# Nanobody substitutions at a site on phosphoribosyl-AMP cyclohydrolase

The target is a bacterial phosphoribosyl-AMP cyclohydrolase, an enzyme of histidine biosynthesis. The site combines strand residues with part of a helix and neighboring loops, and the binder is a nanobody. All structures and binding effects described here are computed, and none of the binders has been made or tested.

Target sequence: MSEEKKYTFATRDSKESVEQGGGFAPKFDEHGLIPAMAIDARTDEPLMLAYMNEESLKMTFEKGQAVYYSRSRKQLWHKGATSGEFQEIVEILTDCDQDALVLRVIQHGGGCCHTKRPTCFYRRVVAPKDGGQLRLKMRELAP

Starting nanobody sequence: EVQLVESGGGVVQPGGSLRLSCVASRITSSLLAMAWYRQTPGNQRDWLATILRIGLEHYADSVKGRFTVSRDNAKNTVYLQMNSLRPEDTALYYCRDRVRGYWGQGTLVTVSS

Modelled complex:
Amino acid sequence: MSEEKKYTFATRDSKESVEQGGGFAPKFDEHGLIPAMAIDARTDEPLMLAYMNEESLKMTFEKGQAVYYSRSRKQLWHKGATSGEFQEIVEILTDCDQDALVLRVIQHGGGCCHTKRPTCFYRRVVAPKDGGQLRLKMRELAP
Amino acid sequence: EVQLVESGGGVVQPGGSLRLSCVASRITSSLLAMAWYRQTPGNQRDWLATILRIGLEHYADSVKGRFTVSRDNAKNTVYLQMNSLRPEDTALYYCRDRVRGYWGQGTLVTVSS
Repeated sequence: MSEEKKYTFATRDSKESVEQGGGFAPKFDEHGLIPAMAIDARTDEPLMLAYMNEESLKMTFEKGQAVYYSRSRKQLWHKGATSGEFQEIVEILTDCDQDALVLRVIQHGGGCCHTKRPTCFYRRVVAPKDGGQLRLKMRELAP
Repeated sequence: EVQLVESGGGVVQPGGSLRLSCVASRITSSLLAMAWYRQTPGNQRDWLATILRIGLEHYADSVKGRFTVSRDNAKNTVYLQMNSLRPEDTALYYCRDRVRGYWGQGTLVTVSS
């Protein structure tokens, strides 16, 4: 296992170094959080959007599995630790100013969402033809 | 469909070294999670090592310290460097794409005096 290795973040020295340099210097917001979108490594299907703080992001590298920060519970959240439906990290992408993450994961088990669906993005937003209230429609998802 | 071809197997004496290669072809996207397995007759395939696109490496206890996995993304190739080989390392060695589930055909390693 790679848990014996220790990793550090680069410093955010300048806009140019952040956008053009080779150092990973994630920008955490005023609450110490960075958004992380998990997608399925095989299909690129969006799975869930969650948040990480500095500690959970470091733990993600240490475990090789997604560790989020639960805003509602104000604590670390090792996805799937109880259910066995953990998310193995295959690749992490960041945007130009390094303030958002995309996690390509192998999702173990069948459920990503607490509703027991394979993705938390199981509904599509629909704009009615004649205006009015925006609606949701269930997606047809493969089991 | 991804096609995986292993090579570099052969006969080697105990204590020797071999380097296995796994070349991926017919790739429409990058190699994300590659692993090596081995199999002796009558047994299931045993996981040995995984290398992930992010750069993390994982090893089975039985080979940790002796085997090293690496990759060359420009060549779509994954390697297994096997050092301090023992007779019990004799097996058919397989490469696997863990994201898509494809296996190679295997390359035979025989360790004998």

Numbering is sequential along each chain and follows no antibody scheme. The target's strands contribute Glu88 through Ile92, Arg104 and Ile106. Thr60 and Phe61 are helical, while Tyr7, Ala41, Arg42, Asp44, Gly64 and His108 lie in loops.

The starting nanobody uses each of its binding loops, or CDRs. In CDR1, Leu32 rests against target Ala41, Val90 and Arg104. In CDR2, Arg53 and Ile54 form backbone hydrogen bonds with the backbone of target Val90, and Leu56 touches target Tyr7. In CDR3, Arg98 forms a salt bridge with target Glu88, and Val99 meets target Ala41, Arg42 and Ile106.

Every substitution is in the binder. Each design is built on, and compared with, the best design so far, initially the starting nanobody.

## The target strand around Val90

The first design combines Arg53 to Gln with Ile54 to Arg, and it ranks far worse. Originally, Arg53 forms a salt bridge with target Glu91, while Ile54 sits among target Phe61, Val90 and Ile92. The variant has no reliable modelled position. A charge in that nonpolar patch is a plausible cause, but its effect cannot be separated from the loss of Arg53.

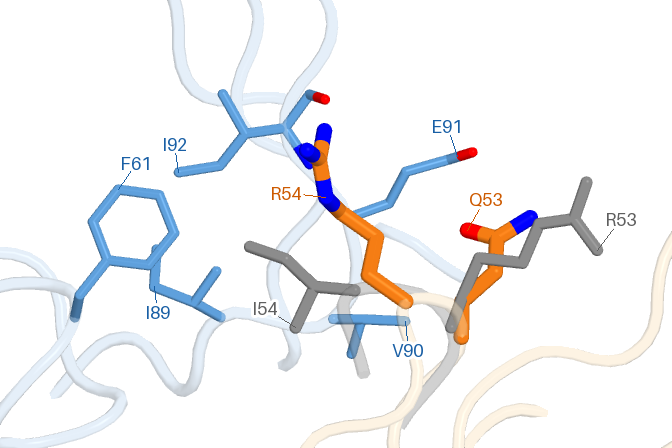
Arg53 to Gln and Ile54 to Arg are overlaid on the earlier pose near target Phe61, Val90, Glu91 and Ile92, with old side chains gray, new ones orange and target residues blue. Here and below, any dashes link polar atoms that lie close in one sampled model; a bond that most other predictions lack is treated as absent in the text.

With Arg53 to Phe and Leu56 to Ile, predicted affinity falls. Phenylalanine cannot pair with the charge of target Glu91, and isoleucine reshapes the side chain that meets target Tyr7. The new contacts are uncertain, so either substitution could be responsible.

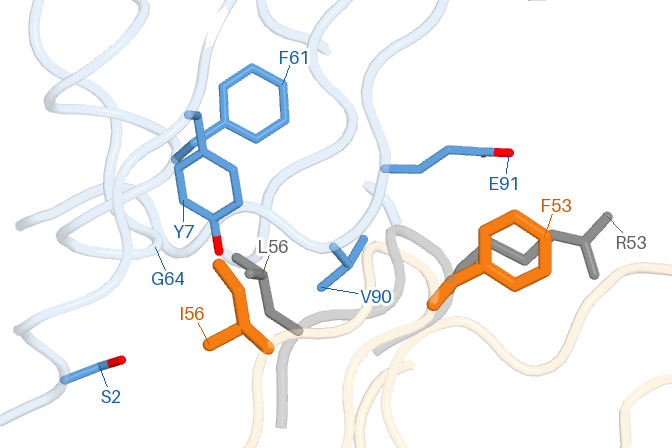
Arg53 to Phe and Leu56 to Ile are shown with target Tyr7, Phe61, Val90 and Glu91.

A design pairing Leu52 to Ile with Arg53 to His underperforms in silico. Binder Leu52, also in CDR2, only grazes target Glu88, Ile89 and Val90. Histidine is shorter than arginine and mostly neutral, so it probably pairs less well with target Glu91. The variant cannot be placed reliably, however, and the two effects remain entangled.

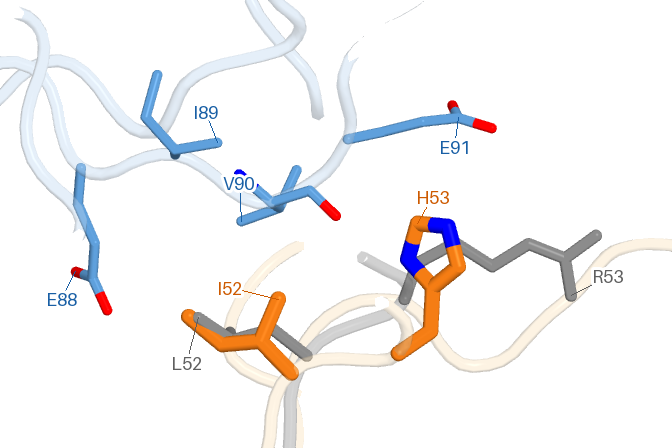
Leu52 to Ile and Arg53 to His appear beside target Glu88 through Glu91.

Leu56 to Val alone is predicted to impair binding severely. Leucine reaches target Tyr7, whereas the valine design yields no dependable complex. Both side chains are nonpolar, which suggests that reach or shape matters here.

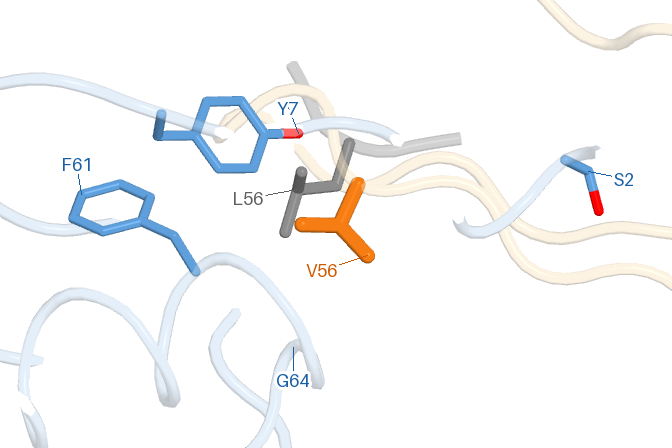
Leu56 to Val is shown with target Tyr7, Phe61 and Gly64.

When Ile54 to Ala accompanies Val99 to Pro, predicted affinity is much lower. Alanine removes most of the side chain that meets target Phe61, Val90 and Ile92, and proline constrains the CDR3 backbone near target Ala41, Arg42 and Ile106. Either could disrupt the fit, and no trustworthy arrangement emerges to distinguish them.

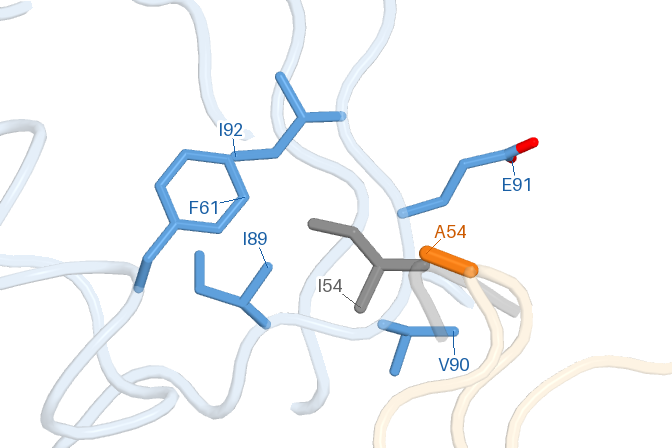
Ile54 to Ala is overlaid on the earlier pose near target Phe61, Val90 and Ile92.

Leu52 to Glu together with Ile54 to Gln ranks far worse. The first puts a negative charge near target Glu88, and the second brings a polar amide to the nonpolar patch around target Phe61 and Ile92. Repulsion and the cost of burying a polar group are reasonable inferences, although the variant's placement is unresolved.

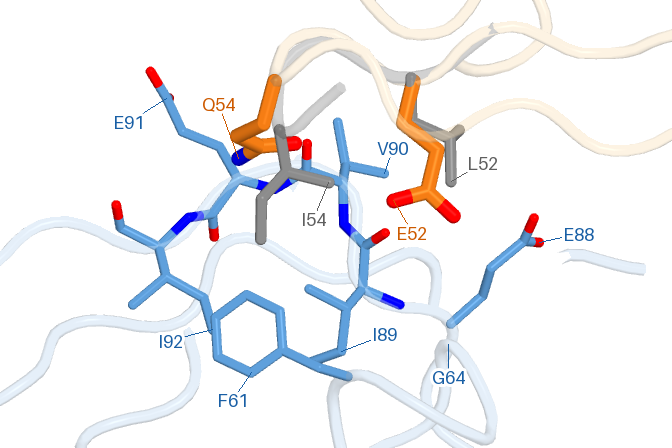
Leu52 to Glu and Ile54 to Gln are overlaid on the earlier pose near target Phe61 and Glu88 through Ile92.

## The flanks near target Phe61 and Arg104

On its own, Leu56 to Ile lowers predicted affinity relative to the starting nanobody, still the best design so far. The side chain leaves target Tyr7 for Phe61 and Gly64. Isoleucine, like valine, branches next to the backbone, and that shape may suit this position poorly.

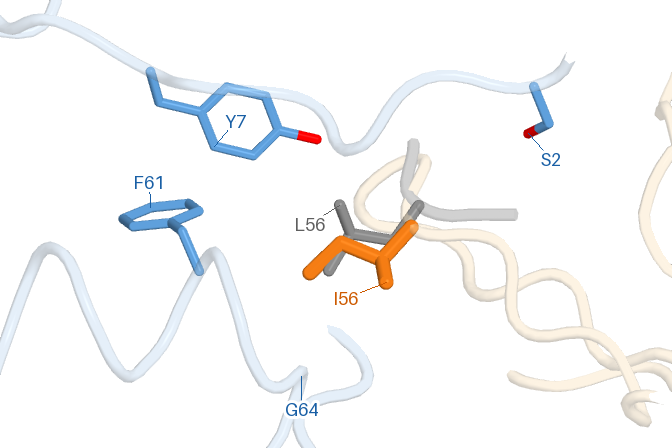
Leu56 to Ile appears with target Tyr7, Phe61 and Gly64.

Leu56 to Tyr leaves predicted affinity about the same. In place of the contact with target Tyr7, the tyrosine lies against target Phe61 and Gly64 and hydrogen-bonds to the Phe61 backbone. A ring apparently fits, but the new bond brings no net advantage, and the substitution is not kept.

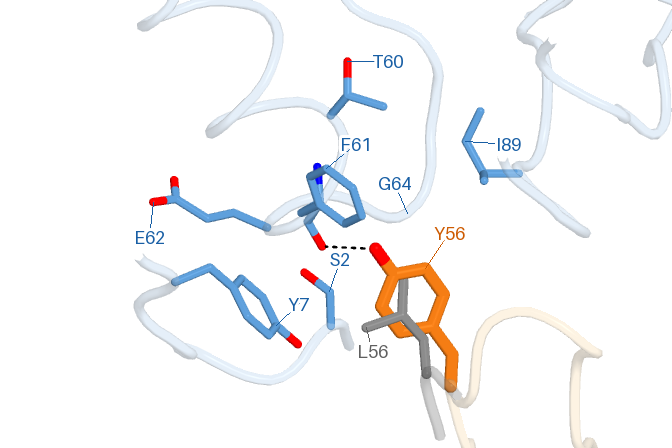
Leu56 to Tyr is shown among target Tyr7, Thr60, Phe61, Gly64 and Ile89.

In CDR1, Leu32 to Glu underperforms badly in silico. Leucine contacts target Ala41, Val90 and Arg104, while the glutamate design has no well-defined pose. Although Arg104 offers an opposite charge, the position seems to need nonpolar packing, which the hydrocarbon part of an arginine can also support.

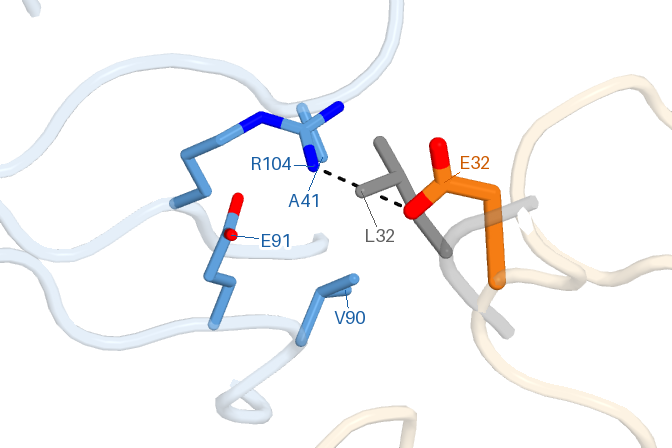
Leu32 to Glu appears with target Ala41, Val90, Glu91 and Arg104.

The design with Glu57 to Gln ranks about level with the best design so far. Neither side chain at this CDR2 position holds a lasting contact with the target, which probably explains why removing the charge matters little. Glu57 stays.

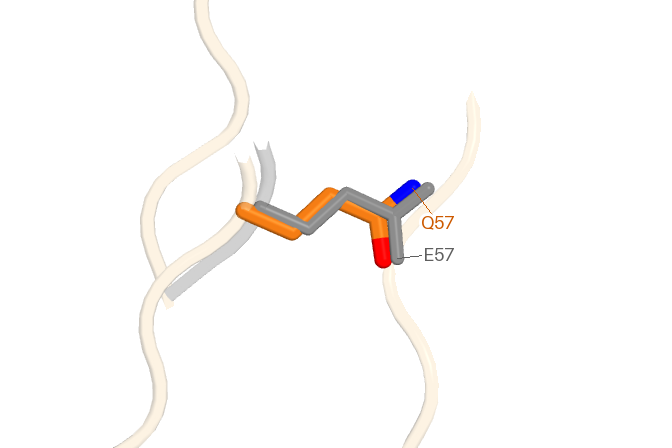
Glu57 to Gln is shown with no target residue close enough to draw.

Leu56 to Phe is predicted to improve binding. Where leucine touches target Tyr7, the ring lies against target Phe61 and Gly64. Isoleucine and tyrosine reach the same residues without benefit, so the advantage may come from a flat aromatic face with no hydroxyl that must shed water. This becomes the best design so far.

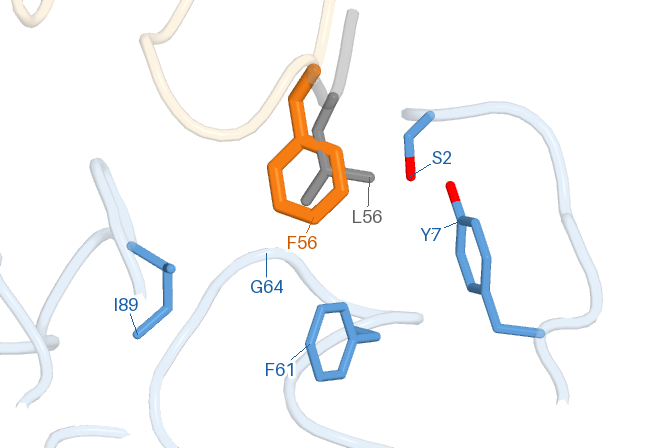
Leu56 to Phe is shown with target Tyr7, Phe61, Gly64 and Ile89.

## The surfaces around target Ile106 and Glu88

With Phe56 in place, Val99 to Ile raises predicted affinity. This CDR3 residue keeps the same target partners, Ala41, Arg42 and Ile106, and its extra carbon plausibly fills the space more fully. Elsewhere, binder Leu52 now rests against target Glu88, and binder Arg53 regains the backbone hydrogen bond to target Val90 seen at the start. Ile99 is carried forward.

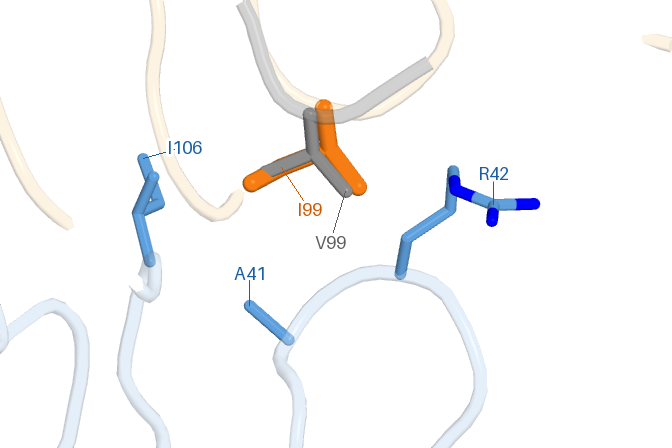
Val99 to Ile appears beside target Ala41, Arg42 and Ile106.

Combining Leu32 to Phe with Ile99 to Asp makes predicted affinity fall sharply. A bulky ring replaces the leucine against target Val90 and Arg104, and a charge replaces the isoleucine against target Ala41, Arg42 and Ile106. No convincing complex results. Crowding, lost nonpolar contact or both may be responsible.

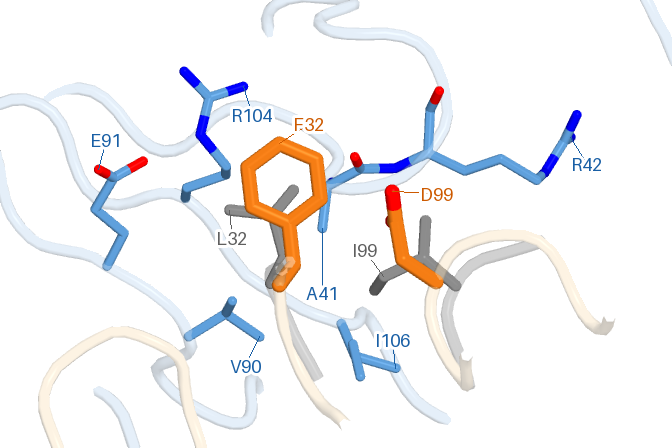
Leu32 to Phe and Ile99 to Asp are overlaid on the earlier pose near target Ala41, Arg42, Val90, Arg104 and Ile106.

A design carrying Ser30 to Arg and Leu52 to Tyr outperforms the best design so far in silico. Tyr52 keeps leucine's contact with target Glu88, adds a hydrogen bond to it and also lies against target Val90. In CDR1, Ser30 has no stable partner, whereas Arg30 approaches the like charge of target Arg104. These contacts make tyrosine the likelier source of the gain, but neither substitution is examined alone. Both are carried forward.

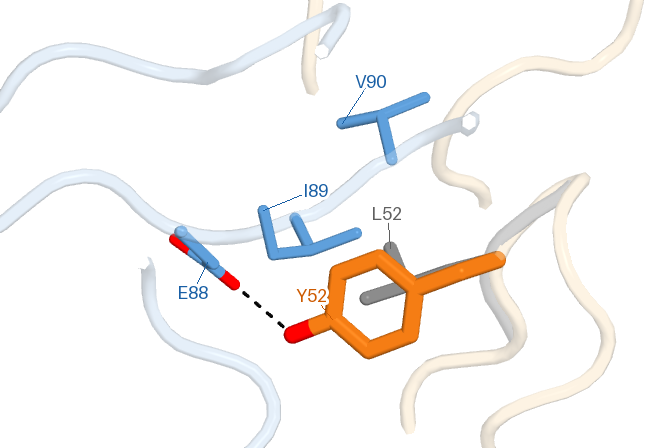
Leu52 to Tyr is shown with target Glu88, Ile89 and Val90.

## Side-chain packing across the target strands

Arg53 to Ile produces little change in predicted affinity. Isoleucine still touches target Val90 and Glu91, but lacks the backbone hydrogen bond. Binder Leu32 loses contact with target Val90, and binder Ile54 with target Phe61 and Ile89, while binder Lys64 gains a hydrogen bond to the backbone of target Met1. These shifts may offset one another, and a positive charge at position 53 appears dispensable in this design. Arg53 is retained.

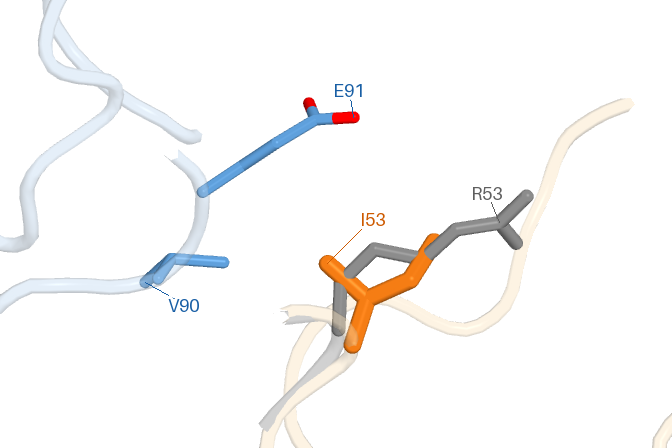
Arg53 to Ile appears beside target Val90 and Glu91.

Ile54 to Leu ranks worse. Leucine preserves the backbone hydrogen bond and the contacts with target Phe61, Ile89 and Ile92, but no longer packs against Val90. Binder Arg53 also loses its packing with target Val90, and binder Phe56 with target Ile89. Moving a methyl branch thus seems to loosen the surrounding stretch of CDR2.

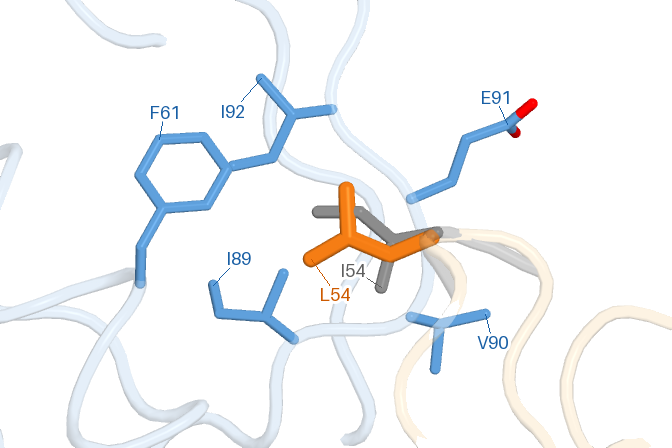
Ile54 to Leu is shown among target Phe61, Ile89, Val90 and Ile92.

After Leu32 to Ile, predicted affinity is far lower. The side chain keeps target Val90 but loses Arg104. Meanwhile, binder Arg53 gives up packing with target Val90 and gains a salt bridge to Glu91. Leucine's shape may be needed to span this surface, though such modest contact changes do not fully explain so large a drop.

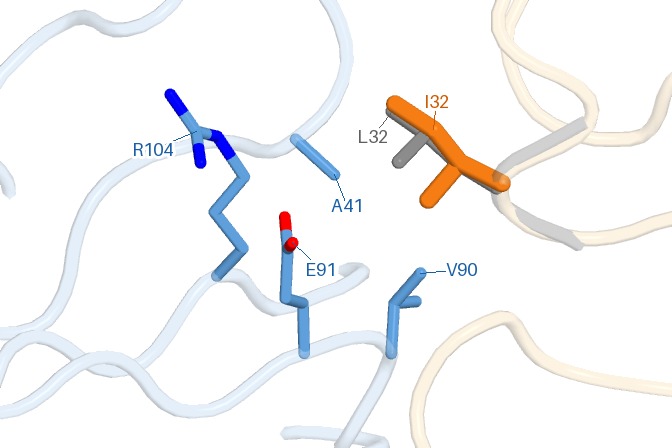
Leu32 to Ile appears with target Ala41, Val90, Glu91 and Arg104.

Ile99 to Lys is predicted to impair binding greatly. Isoleucine fits against target Ala41, Arg42 and Ile106, whereas the lysine design cannot be positioned with confidence. A long, charged side chain probably suits this patch poorly, and target Arg42 and Arg104 may repel it.

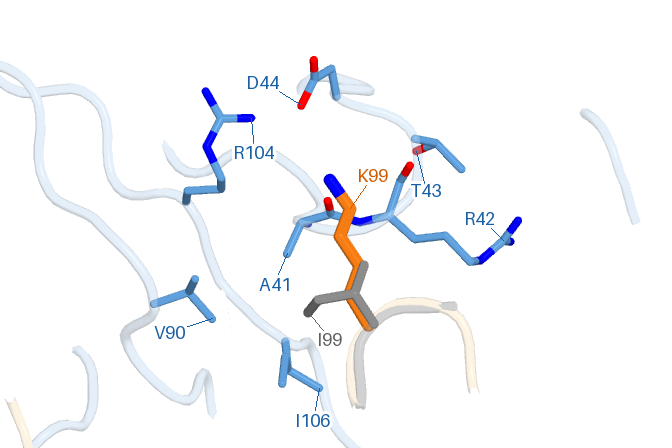
Ile99 to Lys is overlaid on the earlier pose near target Ala41, Arg42, Asp44, Arg104 and Ile106.

## The whole interface

The best design overall carries Ser30 to Arg, Leu52 to Tyr, Leu56 to Phe and Val99 to Ile. It ranks far better than the starting nanobody, and its interface is predicted with confidence.

Final nanobody sequence: EVQLVESGGGVVQPGGSLRLSCVASRITSRLLAMAWYRQTPGNQRDWLATIYRIGFEHYADSVKGRFTVSRDNAKNTVYLQMNSLRPEDTALYYCRDRIRGYWGQGTLVTVSS

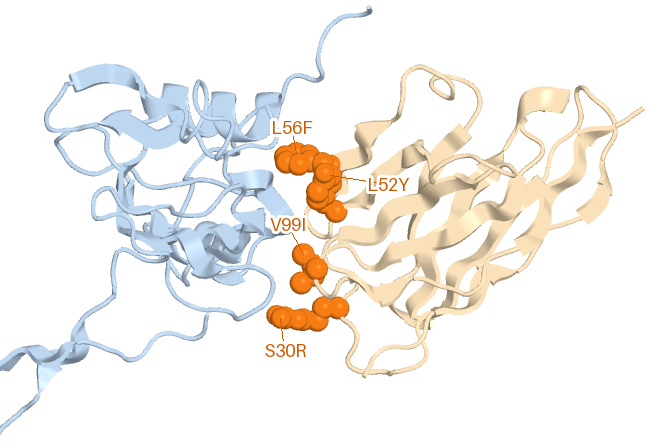
The final complex is shown with the target pale blue, the binder pale orange and the side chains that differ from the start as orange spheres.

The predictions favor a binder that hydrogen-bonds its CDR2 backbone to target Val90 and surrounds that anchor with closely fitting nonpolar side chains. Binder position 54 prefers isoleucine against target Phe61, Ile89, Val90 and Ile92, while position 32 prefers leucine against target Val90 and Arg104. Position 56 does best with phenylalanine, which in the final complex meets target Tyr7, Phe61, Gly64 and Ile89. Position 99 does best with isoleucine against target Ala41, Arg42 and Ile106.

The favored design engages target Glu88 through a hydrogen bond from Tyr52 and a salt bridge from Arg98, although Tyr52 is assessed only alongside Arg30 and Arg98 is never varied. Position 53 accepts arginine or isoleucine. The predictions argue against charged or polar side chains at binder positions 32, 54 and 99, even with an opposite charge nearby, and against valine or isoleucine at 56. They also warn against treating leucine and isoleucine as interchangeable, since that exchange lowers predicted affinity at positions 32, 54 and 56.